# Antibody side chains at the surface of a polyketide cyclase

An aspartate on one of the target's helices stood out at this site, because the antibody's CDR-H3 loop hydrogen-bonded to it through both backbone and side chain. The target was a polyketide cyclase from Streptosporangiales, and the binder was an antibody Fv. All structures and binding outcomes here were predicted by computer, and none was measured.

Target: MAEFEATRGMPAESMVVFGVASDVEIMDRWLPQGLSVHGSGPGTVEADGSLVPGDGRHEGLFRASEDQLRVEWGGRDHPDYSGWLQVADSAAGTSEVTVHISLLDEAQSGGRAEEVRELLDRSLDRLADEVQRRVSDAG

Starting Fv: VH: EVQLVQSGAEVKKPGESLKISCKGSGYDFTQFNTGWVRQMPGKGLEWMGIIYRDGTTTRYSPSFQGQVTISADKSITTAYLQWSSLKASDTAMYYCARITISNQLQYWGQGTLVTVSS VL: DIVMTQTPLSSPVTLGQPASISCRSSQSSGLFDLPLEVSWLQQRPGQPPRLLIYDTKYRESGVPDRFSGSGAGTDFTLKISRVEAEDVGVYYCMQDNHYPFTFGGGTKVEIK

Backbone model:
């Protein structure tokens, strides 16, 4: 099993950051390049793009817990991957996000471990940008 | 609100030094990178370089490496662009921009016109 | 360096009609073989540039929905569905996936 984790400080309080991170309608703005996600029903999303295995379309399960500030996901038909995102408070007016992914088959990620870590870091950078845009719009 | 306010227009002679400024306000300056863009009269935009949010790490476009110095003073939320010896070919509009973490030039200063002539 | 080539150089349009601006990159991928993404900037006469579109297709906050971006590979497009008088200016594409960042040469949109 290959596991990857990334952490980044966010320029807003935890509830604002969680609102952005759990918003399926804008999720593809910060997910890794080559991955698109759309809501397809209660607790489900449809993922596609160049990073999605096979012919491009997959339905995934998705759960967001506002009281825990946590998002969890896994493939409906792909039991060999899962992940979570966790928001935590930090200094006043700021927060921290941790993303964790688990891949059952290390061969799928073994030779590309550096790329997976870079993709996670870039995703968190994009999330911080979307948080900043949300804050600027509200102000 | 996010603002980048640049220093006023400059008229200089070749060989003189110059340091122009870009003061950021309405955001935490230490969380964002700042970039510099040149626009020669009647021409397009050229990337010059970036100073990272640490206020010390810089990266220049190869065309500008060694031609200018980019710096910042975090205590007054200000980035700088500096020449030790101006040339007539340095005549241009210079913009600073606040750069998103993903390298988009989101907010721009009003520009500083630098005119270098004898 | 990734070369960004814009066409046309000038786009005179009738008010209320569509305009389309093309940007072609010299390569299709940036860092780590990820797809190239572009930004679109607007520079109105006498003003600094303004970000319109980021990551090829997303409008920056406050940008009217008549502006849309699309593209993949090496070919990217900015469309204005109905040109208004305030849309006069020069439009630049930009890539930020590969250092140094590079701009297209600009497309002037004007009312005829």
């Amino acid at each position: 099993m290959a596991e990857f984790e990334a952490t980044r400080g966010m320029p807003a309080e935890s509830m604002v950051v969680f609102g952005v991170a759990s918003d399926v309608e804008i999720m593809d703005r910060w997910l890794p390049q080559g991955l698109s996600v759309h809501g397809s029903g209660p607790g489900t999303v449809e993922a596609d793009g160049s990073l999605v295995p096979g012919d491009g379309r997959h339905e995934g399960l998705f759960r967001a817990s506002e009281d825990q500030l946590r998002v969890e996901w896994g493939g409906r038909d792909h039991p060999d991957y899962s992940g979570w995102l966790q928001v935590a408070d930090s200094a006043a007016g700021t927060s921290e996000v941790t993303v964790h992914i688990s891949l059952l088959d290390e061969a799928q990620s073994g030779g590309r471990a550096e790329e997976v870590r870079e993709l996670l870091d870039r995703s968190l950078d994009r999330l911080a940008d979307e948080v900043q845009r949300r804050v600027s719009d509200a102000g | 609100e996010v603002q980048l306010v640049q220093s006023g227009a400059e008229v200089k002679k070749p060989g003189e030094s110059l340091k122009i400024s870009c003061k950021g306000s309405g955001y935490d300056f230490t969380q964002f990178n700042t970039g510099w863009v040149r626009q020669m009269p009647g021409k397009g935009l050229e990337w010059m370089g970036i100073i990272y949010r640490d206020g010390t790490t810089t990266r220049y476009s190869p065309s500008f490496q060694g031609q200018v110095t980019i710096s910042a003073d975090k205590s007054i939320t200000t980035a700088y662009l500096q020449w030790s010896s101006l040339k007539a070919s340095d005549t241009a509009m210079y913009y600073c921009a606040r750069i998103t973490i993903s390298n988009q030039l989101q907010y721009w200063g009003q520009g500083t016109l630098v005119t270098v002539s004898s | 360096d990734i070369v960004m080539t814009q066409t046309p150089l000038s786009s005179p349009v009738t008010l209320g009609q569509p305009a389309s601006i093309s940007c072609r990159s010299s390569q299709s991928s940036g860092l780590f073989d990820l797809p190239l993404e572009v930004s679109w900037l607007q520079q109105r006469p006498g003003q600094p540039p303004r970000l319109l579109i980021y990551d090829t297709k997303y409008r920056e906050s406050g940008v009217p929905d008549r502006f849309s971006g699309s593209g993949a590979g090496t070919d990217f497009t900015l469309k204005i569905s109905r040109v208004e008088a305030e849309d006069v200016g020069v439009y630049y594409c930009m890539q930020d996936n590969h250092y140094p960042f590079t701009f297209g040469g600009g497309t002037k949109v004007e009312i005829k």

Binder residues carry VH or VL, and unprefixed residues belong to the target. Numbering runs sequentially along each chain. Each candidate was made from, and compared with, the incumbent, meaning the best design up to that point.

## CDR-H3 and the CDR-L2 region

The first candidate, VL Y54N, underperformed the starting design in silico. This framework tyrosine had hydrogen-bonded to E130 and rested against R133. The variant could not be placed reliably on the target, so its contacts were unknown, but a short amide would probably struggle to replace both the ring's surface and the hydroxyl's reach.

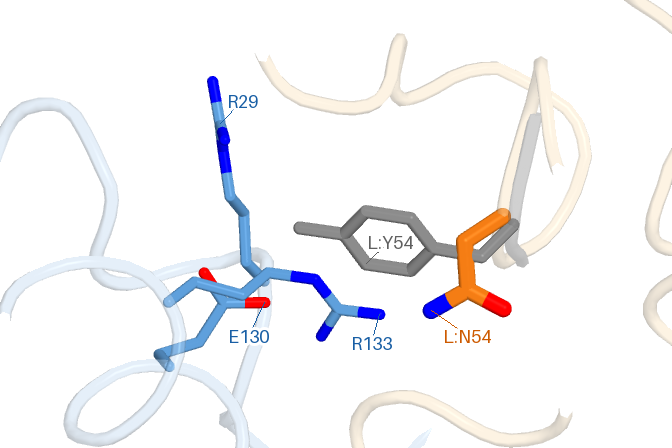
VL Y54N is shown near R29, E130 and R133, with the old side chain gray, the new one orange and target residues blue. The close-ups each come from a single predicted structure, whose polar contacts are dashed; the text counts only contacts that most of the models share.

With VH I101V, in CDR-H3, predicted affinity was lower. The isoleucine had packed against R8 and D125 while its backbone bonded to D129. No dependable structure emerged for valine. It has the same backbone and one carbon fewer, which suggested that nonpolar bulk mattered here, even among charged neighbors.

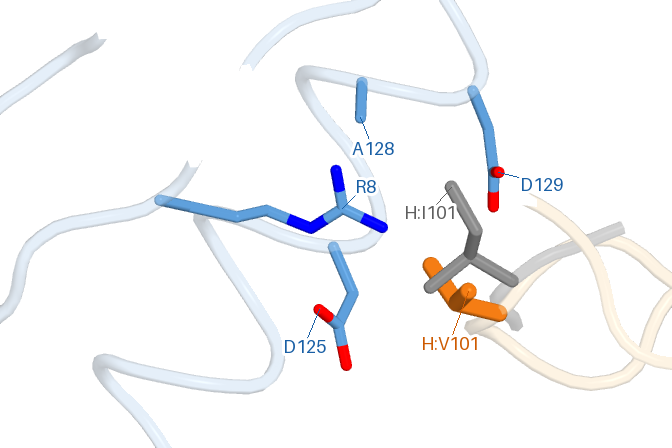
VH I101V appears with R8, D125, A128 and D129.

Combining VH R53Y with VH I101T made the modelled interaction weaker. The CDR-H2 arginine had sat close to the like charge of R8, so replacing it might have eased repulsion, while threonine offered less nonpolar surface than isoleucine. The binding geometry was uncertain and the edits could not be separated, though the result agreed with that for valine.

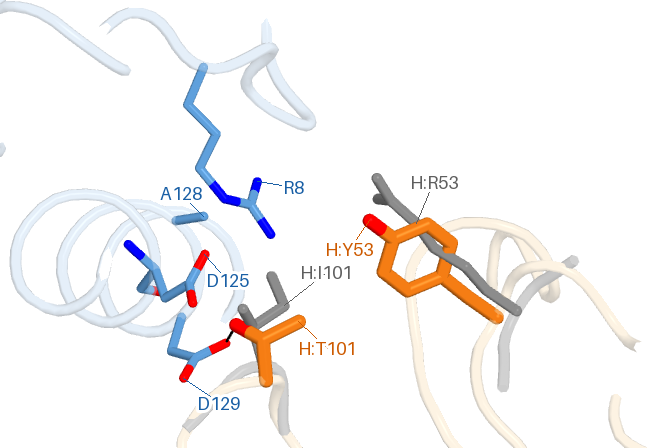
VH I101T and VH R53Y are drawn with R8, D125, A128 and D129.

Computed binding went down with VL E60H. This CDR-L2 glutamate had formed a salt bridge with R133. The variant's contacts were unresolved, but histidine is mostly uncharged at neutral pH and would be a poor substitute opposite an arginine.

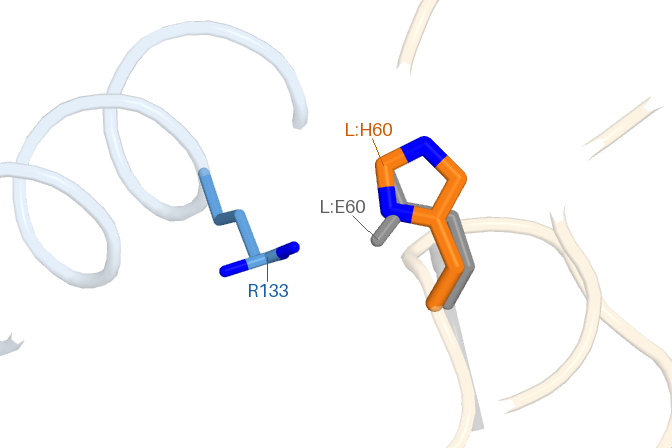
VL E60H is shown beside R133.

VH S102N caused the modelled interface to deteriorate. The CDR-H3 serine had hydrogen-bonded to D129 through both its backbone and its hydroxyl. Asparagine can also donate hydrogen bonds, but its larger amide may not have fitted the same geometry. There was no trustworthy complex against which to check that idea.

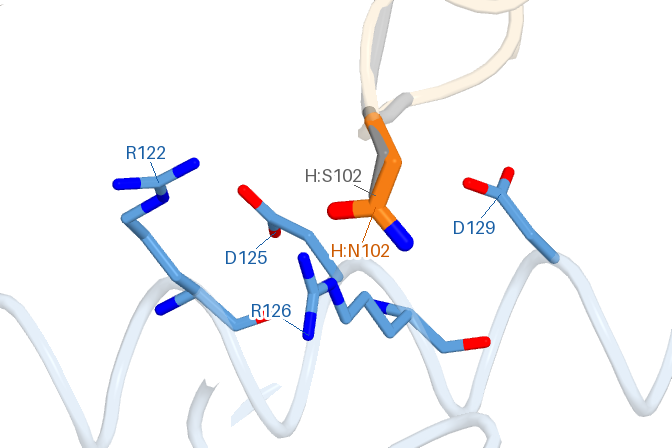
VH S102N appears among R122, D125, R126 and D129.

A candidate carrying VH S102R and VL D55E underperformed in silico. It replaced the serine at D129 and lengthened the CDR-L2 aspartate that had formed a salt bridge with R126. Arginine might seem a natural partner for D129, but it is bulky, and R122 and R126 lay nearby. With the placement unsettled, neither edit could be blamed individually.

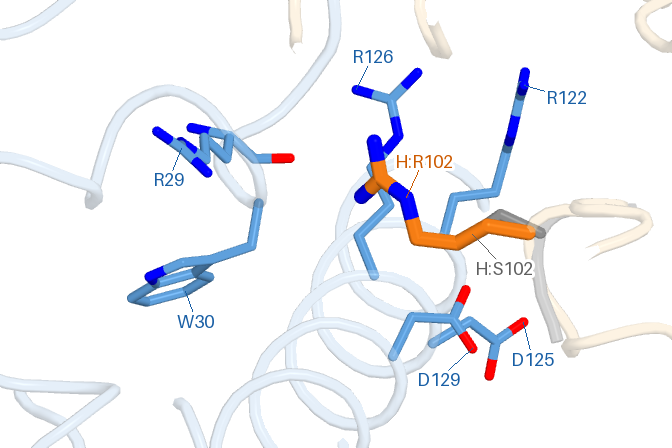
VH S102R is drawn with R29, W30, R122, D125, R126 and D129.

On its own, VH S102E lowered predicted affinity. The hydroxyl that had bonded to D129 gave way to a longer, negative side chain. Crowding and repulsion from D125 and D129 were both plausible, although the model found no convincing arrangement.

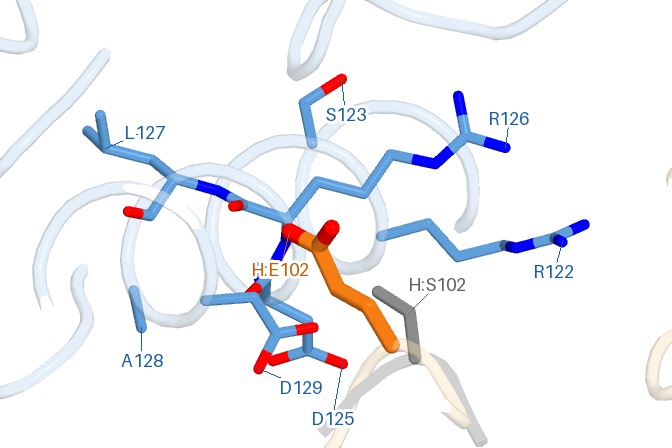
VH S102E is shown with nearby residues including R122, D125, R126 and D129.

The modelled interaction got weaker when VH Q104W was paired with VL S61K. The CDR-H3 glutamine had only grazed D129 and R133, and the CDR-L2 serine had hydrogen-bonded to D137. Tryptophan may have been too large, or lysine too long to reproduce that bond despite its suitable charge. The new contacts were too uncertain to distinguish these possibilities.

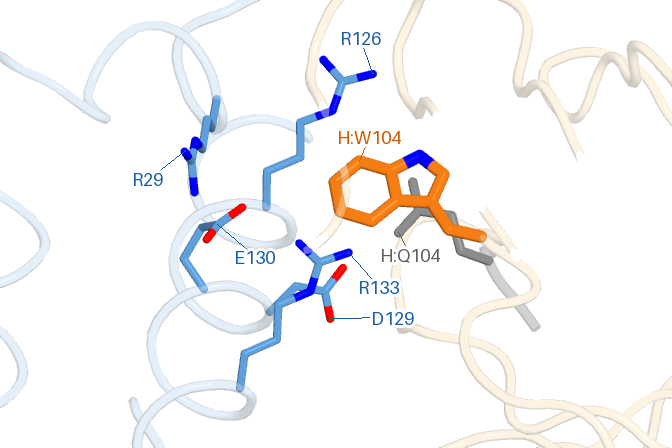
VH Q104W appears with R29, R126, D129, E130 and R133.

VH S102D together with VL P35V sent computed binding down. Aspartate put an acid where serine had bonded to D129, and valine removed the ring constraint of a CDR-L1 proline whose backbone had bonded to Q33. Either could have contributed, and the complex was not modelled with confidence.

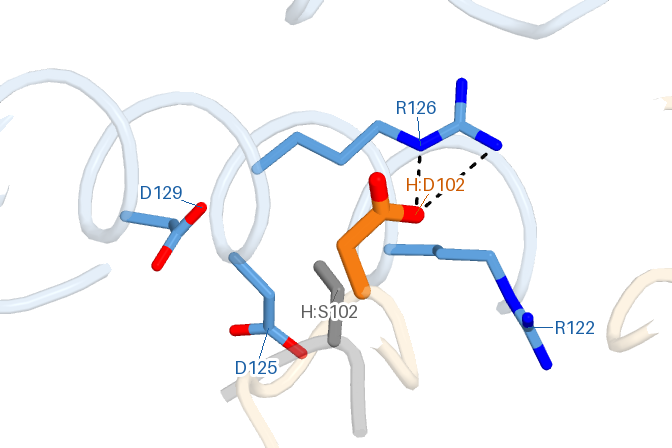
VH S102D is drawn among R122, D125, R126 and D129.

## Around the target's arginines

Predicted affinity stayed about level with VH Q104E and VL N97E. Both original residues had made only glancing contact. VH E104 formed a salt bridge with R133 but also approached the negative D129. In CDR-L3, VL E97 hydrogen-bonded to Q33 and paired with R122, and elsewhere VL F32 gained packing on L119.

Repulsion and the cost of stripping water from charged groups may have cancelled these gains, a reminder that extra salt bridges need not add up to a better interface. The starting design remained the incumbent.

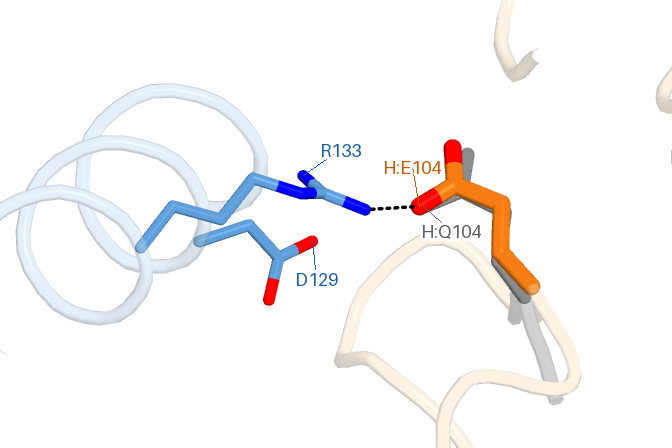
VH Q104E is shown with D129 and R133.

The candidate with VL D55N and VL Y58F outperformed the incumbent in silico by a wide margin, and both edits were carried forward. VL D55 had formed a salt bridge with R126, whereas asparagine only brushed R29 and R126. VL F58 kept the tyrosine's packing on D28 and R29 but gave up its hydrogen bond to D28.

Meanwhile, VL E37 in CDR-L1 picked up a salt bridge with R126 and packed against Q33, which VL L34 stopped touching. One reading was that R126 was better served by this glutamate once the aspartate's charge was gone. Neither edit was tested alone, so the credit belonged to the pair.

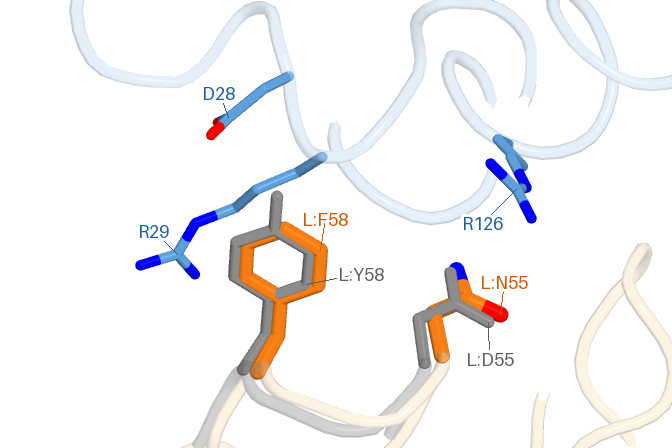
VL Y58F and VL D55N appear with D28, R29 and R126.

Against this new incumbent, VH R98Q with VH S102A made computed binding fall sharply. The CDR-H3 arginine had scarcely reached Q132, though it might have helped shape the loop. Alanine lacked the hydroxyl that had bonded to D129. No reliable complex was available to show which loss mattered more.

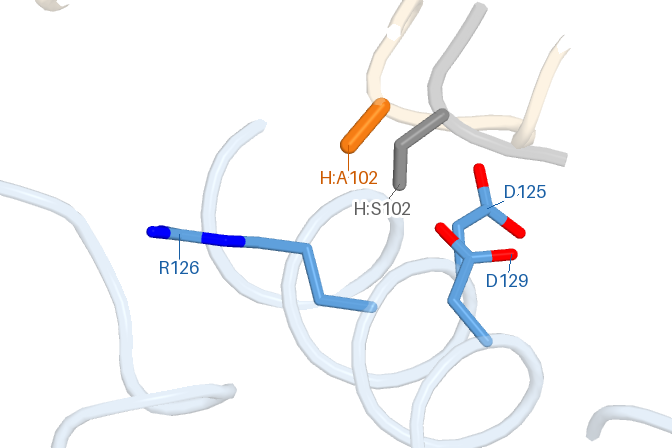
VH S102A is drawn beside D125, R126 and D129.

The modelled interface deteriorated badly with VL Y54Q. In the incumbent, the tyrosine had hydrogen-bonded to E130 and lain against both E130 and R133. Glutamine's contacts could not be established, but as with asparagine, a polar amide appeared unable to stand in for the aromatic ring and its hydroxyl.

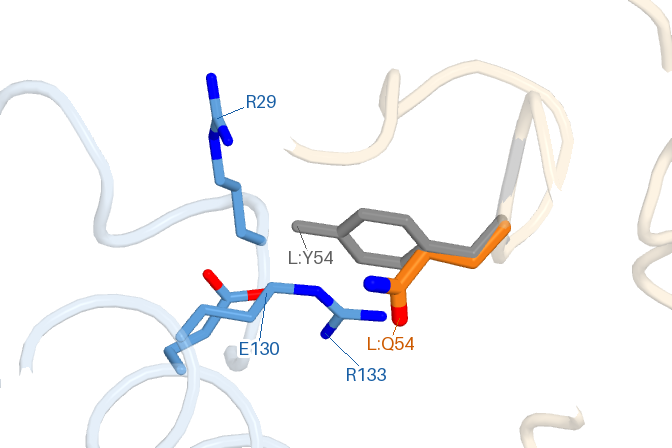
VL Y54Q is shown near R29, E130 and R133.

VH S102G plus VL E60A gave much lower predicted affinity. Together they removed the hydroxyl that had bonded to D129 and the carboxylate that had paired with R133, and glycine may also have loosened the loop. The variant had no well-defined binding mode, and each edit's share remained unknown.

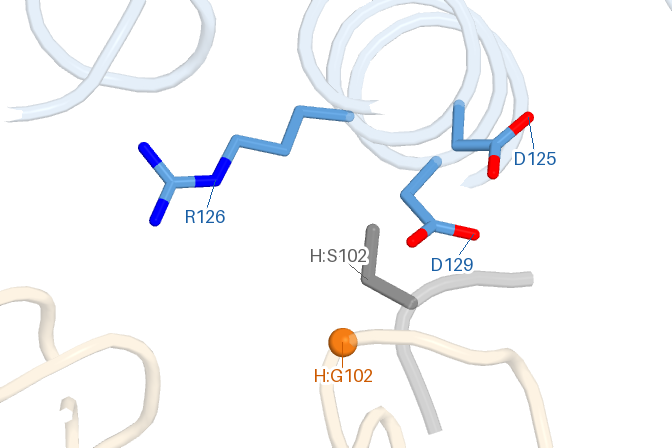
VH S102G appears with D125, R126 and D129.

## The CDR-H3 tip and CDR-L1

With VH I101F, the modelled interaction got stronger, and this candidate became the incumbent. Isoleucine had by then been packing on R8, D125 and A128. Phenylalanine kept those contacts and the backbone bond to D129, and it also packed against D129. The larger ring probably covered more of the helix, since even charged residues offer nonpolar carbons along their stems. That fitted the poorer results of the candidates with valine or threonine here.

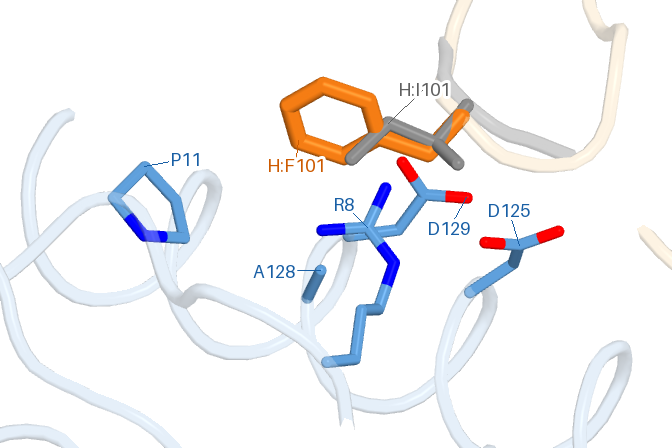
VH I101F is drawn with R8, P11, D125, A128 and D129.

Computed binding went up with VL F32L, which was also kept. In the incumbent, this CDR-L1 phenylalanine had rested only on E118. Leucine instead settled against R112, E115, V116 and L119, and its backbone hydrogen-bonded to E115.

Elsewhere, VL D33 gained a salt bridge with R112, VL L31 packed on R122, and VH S102 packed on D125. The smaller, branched side chain may have allowed the loop to seat more closely, so the preference for bulk in CDR-H3 did not seem to extend here.

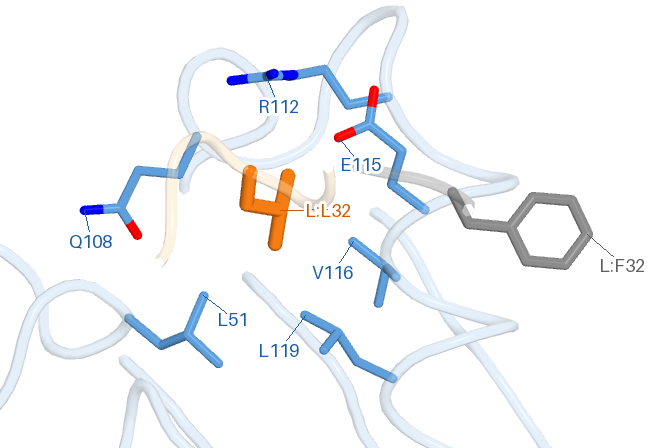
VL F32L is shown with L51, Q108, R112, E115, V116 and L119.

VL P35D left the modelled interaction essentially unchanged, and the incumbent kept its proline. Both residues hydrogen-bonded to Q33 through the backbone, which probably explained why such different side chains fared alike.

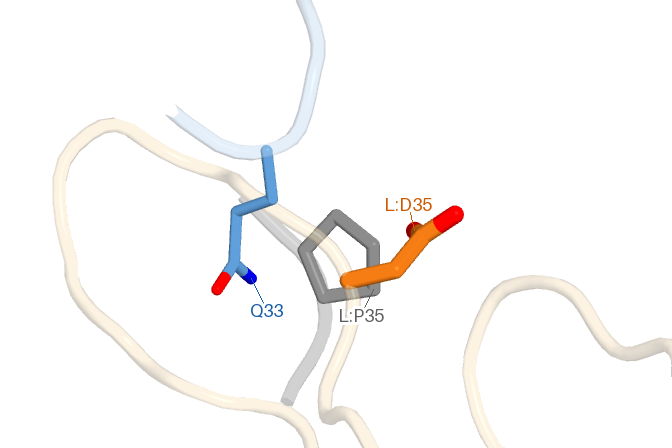
VL P35D appears beside Q33.

## The whole interface

The best design overall carried VH I101F, VL F32L, VL D55N and VL Y58F. It far outperformed the start in silico, and its interface was predicted with confidence.

Final Fv: VH: EVQLVQSGAEVKKPGESLKISCKGSGYDFTQFNTGWVRQMPGKGLEWMGIIYRDGTTTRYSPSFQGQVTISADKSITTAYLQWSSLKASDTAMYYCARITFSNQLQYWGQGTLVTVSS VL: DIVMTQTPLSSPVTLGQPASISCRSSQSSGLLDLPLEVSWLQQRPGQPPRLLIYNTKFRESGVPDRFSGSGAGTDFTLKISRVEAEDVGVYYCMQDNHYPFTFGGGTKVEIK

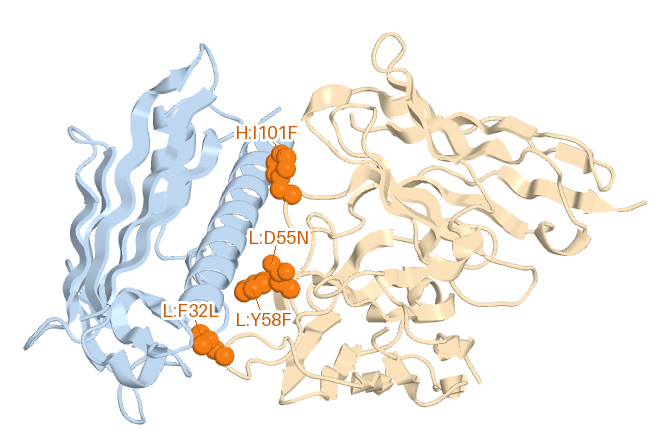
The final complex is shown with the target pale blue, the binder pale orange and the side chains that differ from the start as orange spheres.

Around D129, the predictions favored a large hydrophobe next to a small hydrogen-bond donor. In the final model, VH F101 covered P11, D125, A128 and D129, while VH S102 bonded to D129 through backbone and hydroxyl. Farther along the helix, they favored tyrosine at VL 54 for E130 and R133, and an acid at VL 60 for R133. Serine at VL 61 bonded to D137, though its importance was never tested alone.

Near D28, R29 and R126, the preferred combination was a neutral amide at VL 55 and phenylalanine at VL 58, with VL E37 supplying the negative charge. Along the stretch from R112 to R122, the best model used leucines at VL 31, 32 and 34 for packing and VL D33 for a salt bridge.

The predictions argued against shrinking VH 101, replacing the serine at VH 102, trading the VL 54 ring for an amide, or removing the charge at VL 60. Adding acids at VH 104 and VL 97 together brought no computed benefit. Although this surface was highly charged, the predictions favored well-fitted nonpolar side chains around precisely placed polar contacts.